The target is a NUDIX hydrolase from Halobacteriales.

Target sequence: MGDDGPDGGSDAVIDDGDPETAVRTWRTGGELRRERTHRLSAEEFAEACDRVDGENGLEWGVGALVEHDGRVLLVREEGRWLLPGGEVETGESHGEALVREVREETGIDVTPDERLAVVRNVLRHGDDERSFRFAIHRATAESTALANDPGLADEAIEAVRWASELPEDTLDRDLLCRLLGNGWG

Starting binder sequence: MSNFKVFRLFLMASERLNAIRREGSEDSAERVARYKARLQRSWGPRAEKNEAAGRFLQLLLNR

The two are predicted to dock like this:
């Protein structure tokens, strides 16, 4: 939805973009929007094009913001804390992807709720660009016990945690603090 | 982990390398080398099992 860009009818536009990282964040209709520009080398951009182009190319990812009893559900992967989530597969709704990914990664069943934010990742080399989007949804935990069983399918997951504070090495930490509100961060 | 998460983490690592260089401190090269060493430790095992992770790791190490 092209509802009001940074200069549109949304009154809460906050341009906190760092010119060197090219990040812009603003609010549209109660939802936060972020645009992050990634300046890539020619070789990196070629790999990015391979990822986003074509019939089964990356268009959307989703992540679940699951808050329960003052804690947020996080997974650790590749040396960082992340929201559980992943790519929306062909033929899958965002809600279906979110339920599937959260269960696979954490063992938690969730009910998806409202979309809180959309991050547009712009991939750029010179005058060429591609993009993909990542949607963050609130989700309600239907259980809170983390899986200890082999139900975790991806051995790349290093840890799963109900965190009472967002660790400093959390991906998009500042955005998540804004979405969680009082007492976070 | 899907190749999606590997790709997102690659983009963030690329931005971190850019940031270290933009700061321009006199120990910038040493900081880059330390960060690359961290990347090699965290990504190396998975690069053997995930072709995309291997390609992205190589690109980051060549930055």
């Amino acid at each position: 939805m092209g509802d009001d860009g940074p200069d549109g009818g949304s009154d809460a536009v906050i341009d906190d973009g760092d010119p060197e990282t090219a990040v812009r964040t603003w609010r549209t209709g109660g939802e936060l929007r972020r645009e992050r520009t990634h300046r890539l080398s020619a070789e990196e951009f070629a790999e990015a094009c391979d990822r986003v182009d074509g019939e089964n190319g990356l268009e959307w990812g989703v992540g679940a913001l699951v808050e329960h009893d003052g804690r947020v559900l996080l997974v650790r992967e590749e040396g960082r804390w992340l929201l559980p989530g992943g790519e929306v597969e062909t033929g899958e709704s965002h809600g279906e992807a979110l339920v599937r990914e959260v269960r696979e990664e954490t063992g938690i069943d969730v009910t998806p709720d409202e979309r809180l934010a959309v991050v547009r990742n712009v991939l750029r080399h010179g005058d060429d660009e591609r993009s993909f989007r990542f949607a963050i949804h609130r989700a309600t935990a239907e259980s809170t016990a983390l899986a200890n069983d082999p139900g975790l399918a991806d051995e790349a997951i290093e840890a799963v945690r109900w965190a009472s504070e967002l660790p400093e090495d959390t991906l998009d930490r500042d955005l998540l603090c804004r979405l969680l509100g009082n007492g976070w961060g | 982990m899907s190749n999606f998460k590997v790709f997102r983490l690659f983009l963030m690592a690329s931005e971190r390398l850019n940031a270290i260089r933009r700061e321009g401190s006199e120990d910038s090269a040493e900081r880059v080398a330390r960060y690359k060493a961290r990347l090699q430790r965290s990504w190396g095992p998975r690069a053997e099992k995930n072709e995309a992770a291997g390609r992205f790791l190589q690109l980051l190490l060549n930055r």

All structures and binding changes here are computed predictions, not measurements.

## Variant 1: R46Y and K49H

Is the R46Y, K49H variant predicted to enhance binding to the target?

Prediction: No, binding is about the same. In the binder's second helix, R46 forms a salt bridge with target E78 and touches A156. Tyrosine gives up the bridge, lies against target E155 and A156, and hydrogen-bonds to the E155 backbone, perhaps an even trade. Binder position 49 makes no lasting contact with either side chain. The starting design remains the parent sequence.

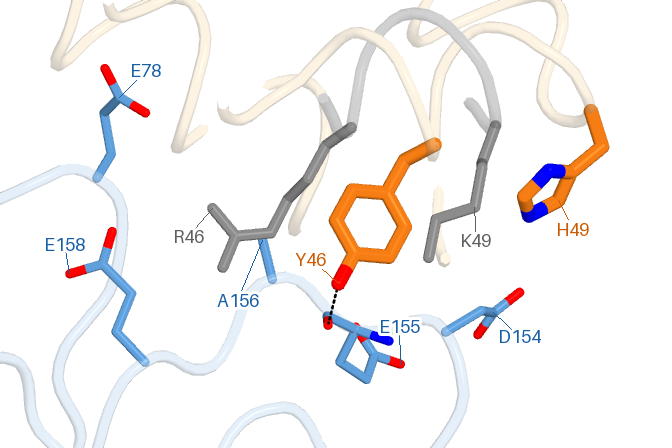
R46Y and K49H, with old side chains in gray, new ones in orange, and target residues including E78, E155 and A156 in blue. In every panel, a dashed line is a polar contact in that particular model; the text counts only contacts that most of the models share.

## Variant 2: R46M and A53L

Is it correct to say that R46M with A53L outperforms the parent sequence in modelled binding?

Prediction: Correct, by a wide margin. Binder M46 loses the bridge to target E78 and rests on E155 and A156, while L53, in the binder's third helix, has no stable target contact. Elsewhere, binder S2 and N3 gain contacts with target E87, and binder K5 exchanges target E77 for E101. Tyrosine at 46 touches the same residues as methionine, so that packing does not explain the gain, and neither swap can be credited alone. Both enter the parent sequence.

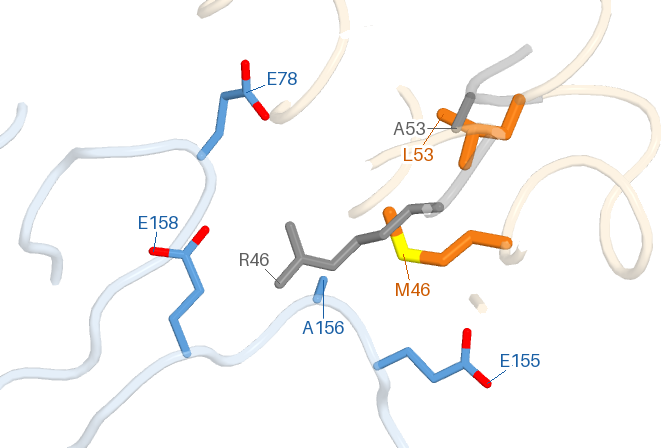
R46M and A53L, shown with target E78, E155 and A156.

## Variant 3: E15F

Is E15F expected to hold the target more firmly than the parent sequence does?

Prediction: No, less firmly. E15, in the binder's first helix, pairs with the positive charge of target R80. Phenylalanine cannot form that salt bridge and finds no consistent partner of its own, which probably accounts for the decline.

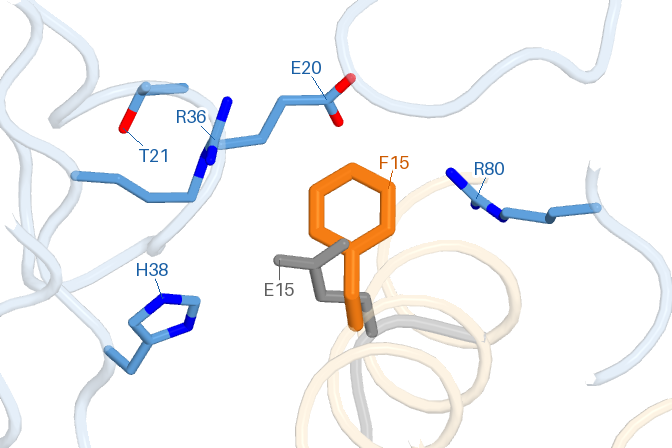
E15F, shown with target T21, R36, H38 and R80.

## Variant 4: K5S and L59D

Does the K5S, L59D variant enhance predicted binding?

Prediction: No, it greatly reduces it. In the parent's first helix, K5 bridges to target E101, E105 and D154, and in its third, L59 leans on target E43 and E44. The variant cannot be placed reliably on the target, so its contacts are unknown. Removing a positive charge from one acidic patch and adding a negative charge beside another could both hurt.

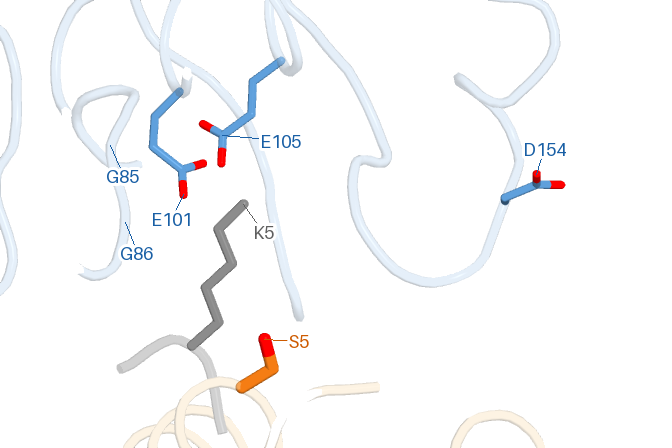
K5S, shown with target E101, E105 and D154.

## Variant 5: R55E

Is it correct that R55E outperforms the parent sequence in computed binding?

Prediction: Incorrect; performance is on par. R55, in the binder's third helix, bridges to target E47 but sits near the positive target R51. Glutamate still touches E47, now with like charges close together. Tolerance of a charge reversal suggests that this salt bridge contributes little overall.

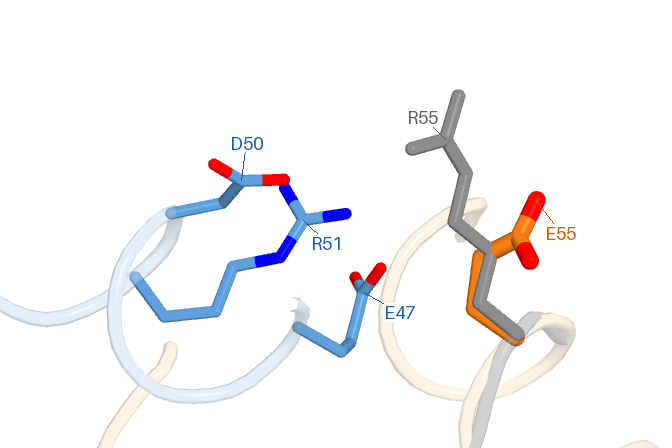
R55E, shown with target E47, D50 and R51.

## Variant 6: R8V and N18G

Are R8V and N18G together expected to leave the target more firmly bound?

Prediction: No, much less firmly. Both sit in the binder's first helix. R8 forms a salt bridge with target E77 and lies against L82, and the short valine keeps neither contact. Binder N18 only grazes target E20, as its glycine replacement does target D18. Losing arginine looks the likelier cause, although glycine may also destabilize the helix.

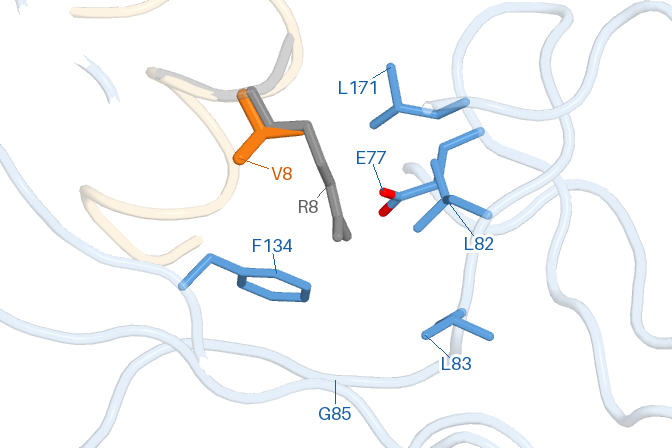
R8V, shown with target E77, L82 and F134.

## Variant 7: N3F and Y35K

Does combining N3F with Y35K enhance modelled binding?

Prediction: No, it reduces binding sharply. N3, early in the binder's first helix, touches target R51 and bonds through its backbone to E87. Phenylalanine instead meets a patch including target V52, L123 and F132, and the binder shifts position. In the second helix, Y35K removes a hydrogen bond to target E78. Either swap could be responsible, and the new hydrophobic contacts evidently do not compensate.

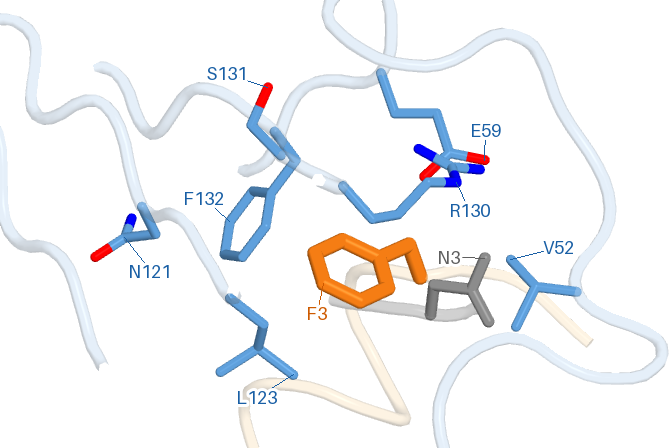
N3F, with the old binder overlaid on the new pose, shown with target V52, L123 and F132.

## Variant 8: F56G

Is it correct to expect F56G to outperform the parent sequence?

Prediction: Incorrect; it underperforms. The F56 ring, in the binder's third helix, rests against target E47, and glycine has no side chain to take its place. Binder F10 also loses touch with target L40, suggesting that the ring helps support neighboring parts of the interface.

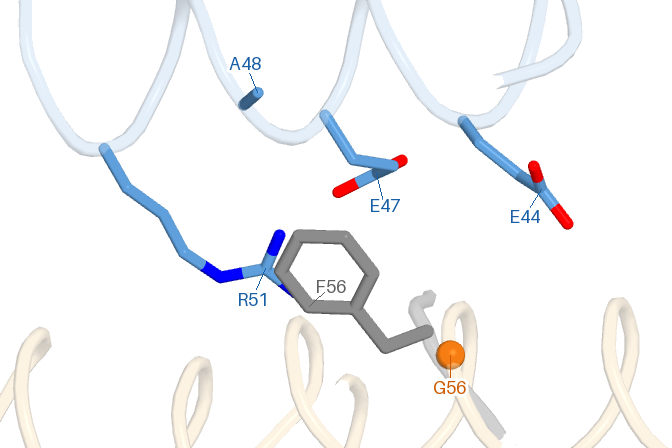
F56G, shown with target E44, E47, A48 and R51.

## Variant 9: R8V and E15V

Would R8V with E15V hold the target more firmly in the model?

Prediction: No, far less firmly. The binder's first helix loses its salt bridges to target E77 and R80. The binder settles differently, with V8 against target F132 and V15 against target T21. Both variants containing R8V fare very poorly, which points toward a need for arginine, though neither isolates that swap.

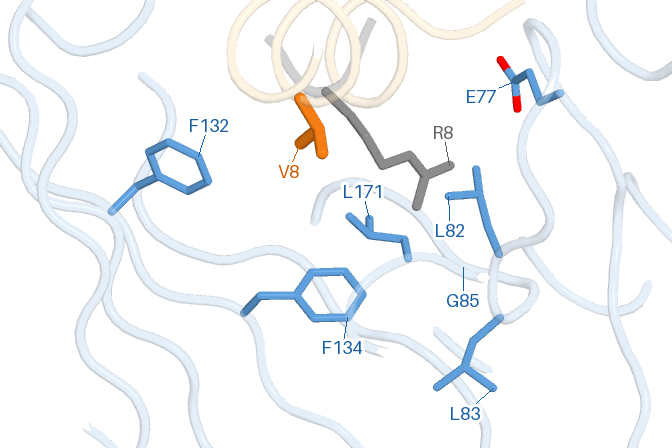
R8V, shown with target E77, L82 and F132.

## Variant 10: F7Y

Does the F7Y variant enhance computed binding?

Prediction: No, it reduces binding. F7, in the binder's first helix, occupies a largely hydrophobic site formed by target A48, R51, V52, L58, L123 and F132. Tyrosine stays there but loses contact with R51 and L58. Its added hydroxyl plausibly brings unwelcome bulk and polarity, with no hydrogen bond to the target in return.

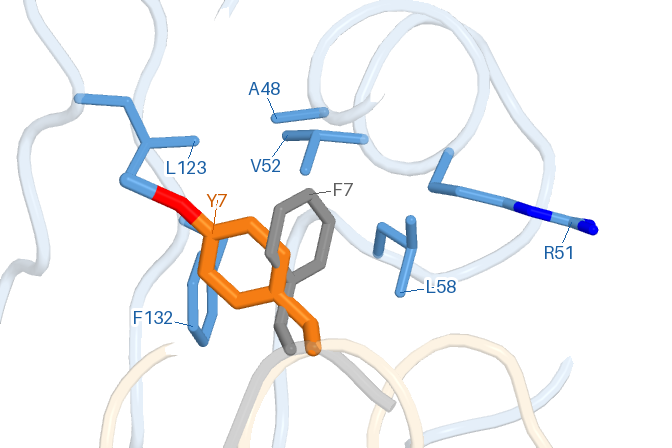
F7Y, shown with target A48, V52, L123 and F132.

## Variant 11: R8H and N18Y

Is it correct that R8H with N18Y beats the parent sequence in predicted binding?

Prediction: Incorrect; it falls short. Binder H8 keeps the contact with target L82 but lacks the bridge to E77, as expected of a shorter, mostly neutral side chain. Binder Y18 spreads over target D18, P19 and E20, where asparagine hardly made contact. The result again fits a role for arginine's charge and reach, though a cost from tyrosine cannot be excluded.

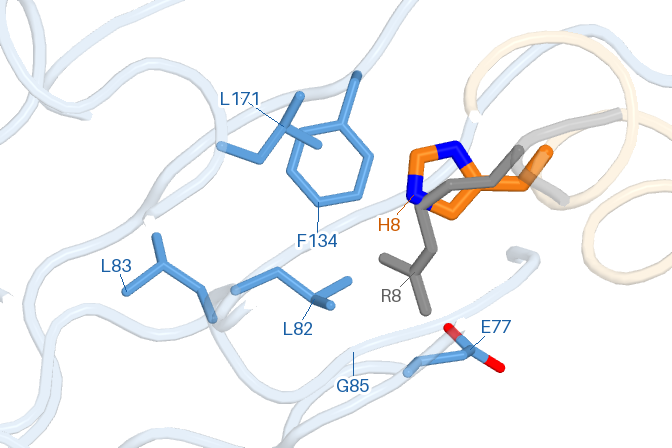
R8H, shown with target E77, L82 and F134.

## Variant 12: R55T

Is R55T predicted to grip the target more firmly than the parent sequence does?

Prediction: No, about as firmly. Threonine at binder position 55 still touches target E47, while shedding both the salt bridge to it and the like-charge encounter with target R51. Together with R55E, this suggests that charge matters little here. The parent keeps its arginine.

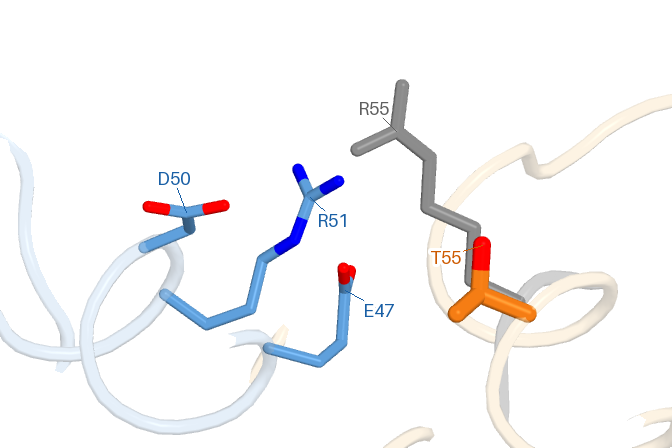
R55T, shown with target E47, D50 and R51.

## Variant 13: E15K and A52L

Is the E15K, A52L variant expected to enhance binding?

Prediction: No, binding weakens. The charge reversal at binder position 15 replaces a salt bridge to target R80 with one to target D16. In the binder's third helix, L52 touches target R51 just as alanine does. The swaps are not separated, but every variant that replaces E15 does worse, suggesting that its particular pairing matters.

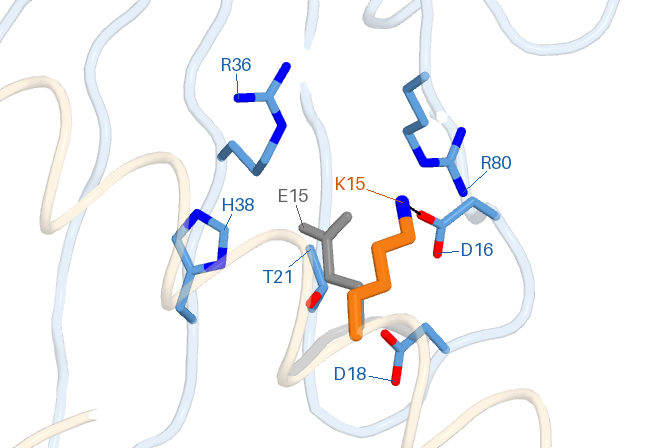
E15K, shown with target D16, D18 and R80.

## Variant 14: N3Y

Is it correct to say that N3Y outperforms the parent sequence in the model?

Prediction: Incorrect; it does worse. Binder Y3 retains both the contact with target R51 and the backbone hydrogen bond to E87. Farther along the helix, binder L9 loses touch with target E77, but the contacts offer no clear explanation.

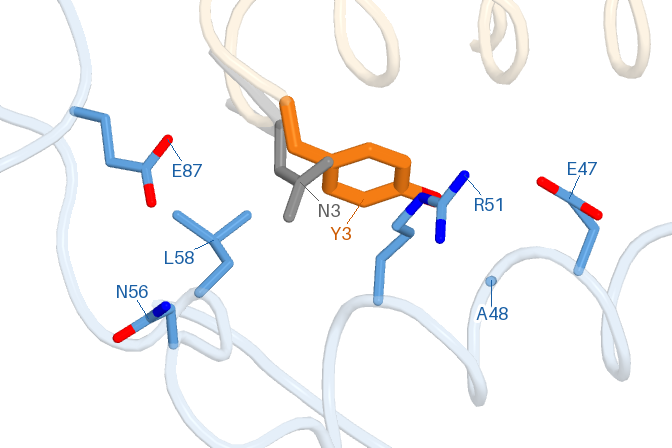
N3Y, shown with target R51, L58 and E87.

## Variant 15: F7L

Should we expect F7L to leave the target bound more firmly?

Prediction: Yes, more firmly. Leucine at binder position 7 keeps target A48, R51 and F132 while letting go of V52, L58 and L123. Meanwhile, binder N3 gains hydrogen bonds to the side chain and backbone of target R51, and binder F56 reaches target A48. A smaller nonpolar residue may let its neighbors settle better, consistent with the decline for the larger, more polar tyrosine. F7L joins the parent sequence.

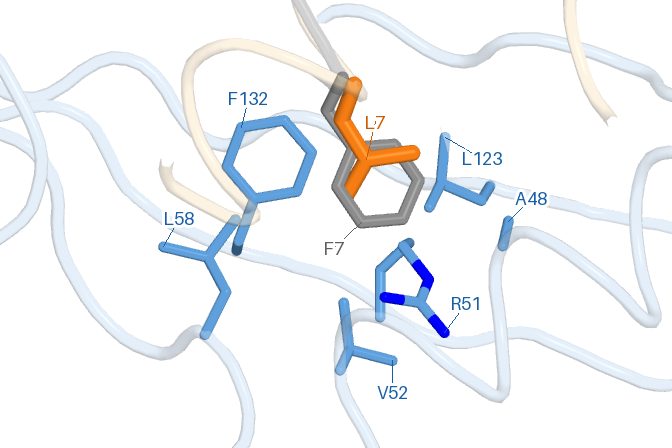
F7L, shown with target A48, R51, L58 and F132.

## Variant 16: F4I

Does the F4I variant enhance predicted binding?

Prediction: No, binding is essentially unaltered. F4, in the binder's first helix, nestles among target L58, G61, G86, E87, F132 and F134. Isoleucine keeps all but G61, along with the backbone hydrogen bond to E87. Hydrophobic bulk therefore seems to matter more here than an aromatic ring. The swap is not carried forward.

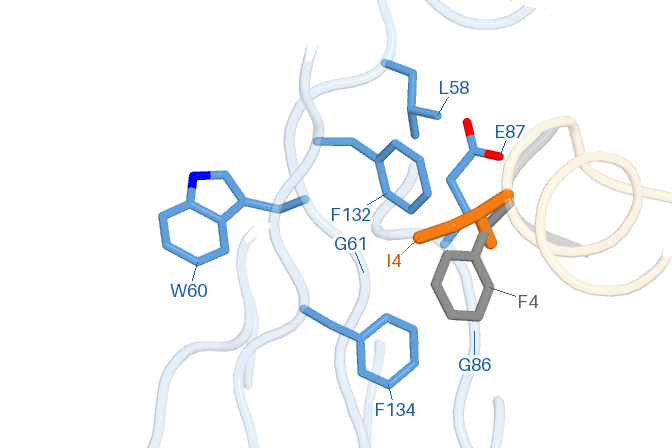
F4I, shown with target L58, G61, E87, F132 and F134.

## Variant 17: N18Q and R55S

Is it correct that N18Q with R55S outperforms the parent sequence in computed binding?

Prediction: Incorrect; the two are on par. The longer binder Q18 adds a hydrogen bond to target E20, while binder S55 touches target E47 without a salt bridge. Binder R22 also loses its bridge to target D18. These changes may offset one another or may each be minor, and the parent sequence stands.

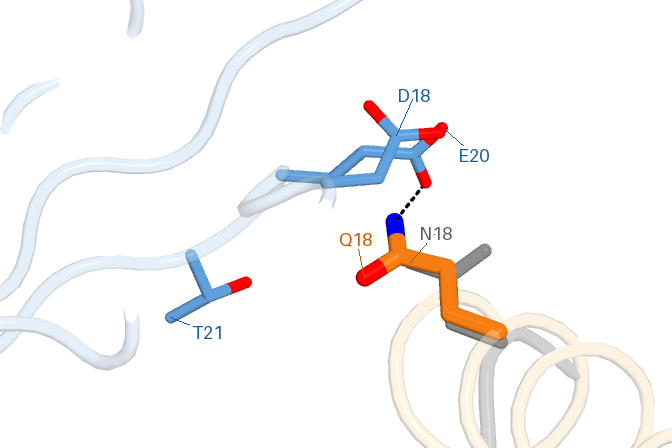
N18Q, shown with target D18, E20 and T21.

## What the predictions favor

The best design overall is variant 15, which carries F7L, R46M and A53L. It is predicted to bind far better than the start, with a confidently modelled interface.

Final binder sequence: MSNFKVLRLFLMASERLNAIRREGSEDSAERVARYKARLQRSWGPMAEKNEALGRFLQLLLNR

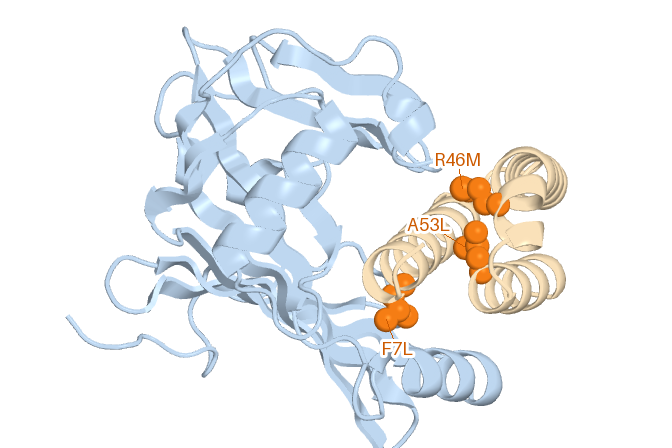
The whole final complex, with the target in pale blue, the binder in pale orange, and side chains that differ from the start as orange spheres.

The predictions favor a first helix that presents nonpolar side chains at binder positions 4, 7 and 11 to the patch around target F132. Position 4 accepts phenylalanine or isoleucine, while position 7 does best with leucine and worst with tyrosine. Around this core they favor matched charges: binder K5 with target E105 and D154, binder R8 with target E77, and binder E15 with target R80. Of these three, only E15 is tested by a single swap.

Elsewhere on the binder, the predictions favor asparagine over an aromatic residue at position 3, phenylalanine over glycine at 56, and M46 with L53 as a pair. Y35 and L59 are prudent to keep, although their evidence comes from double swaps, and position 55 tolerates positive, negative and neutral side chains. The changes to avoid are those that remove or reverse the charges at 5, 8 and 15, add a ring at 3, or bring a hydroxyl into the hydrophobic site at 7.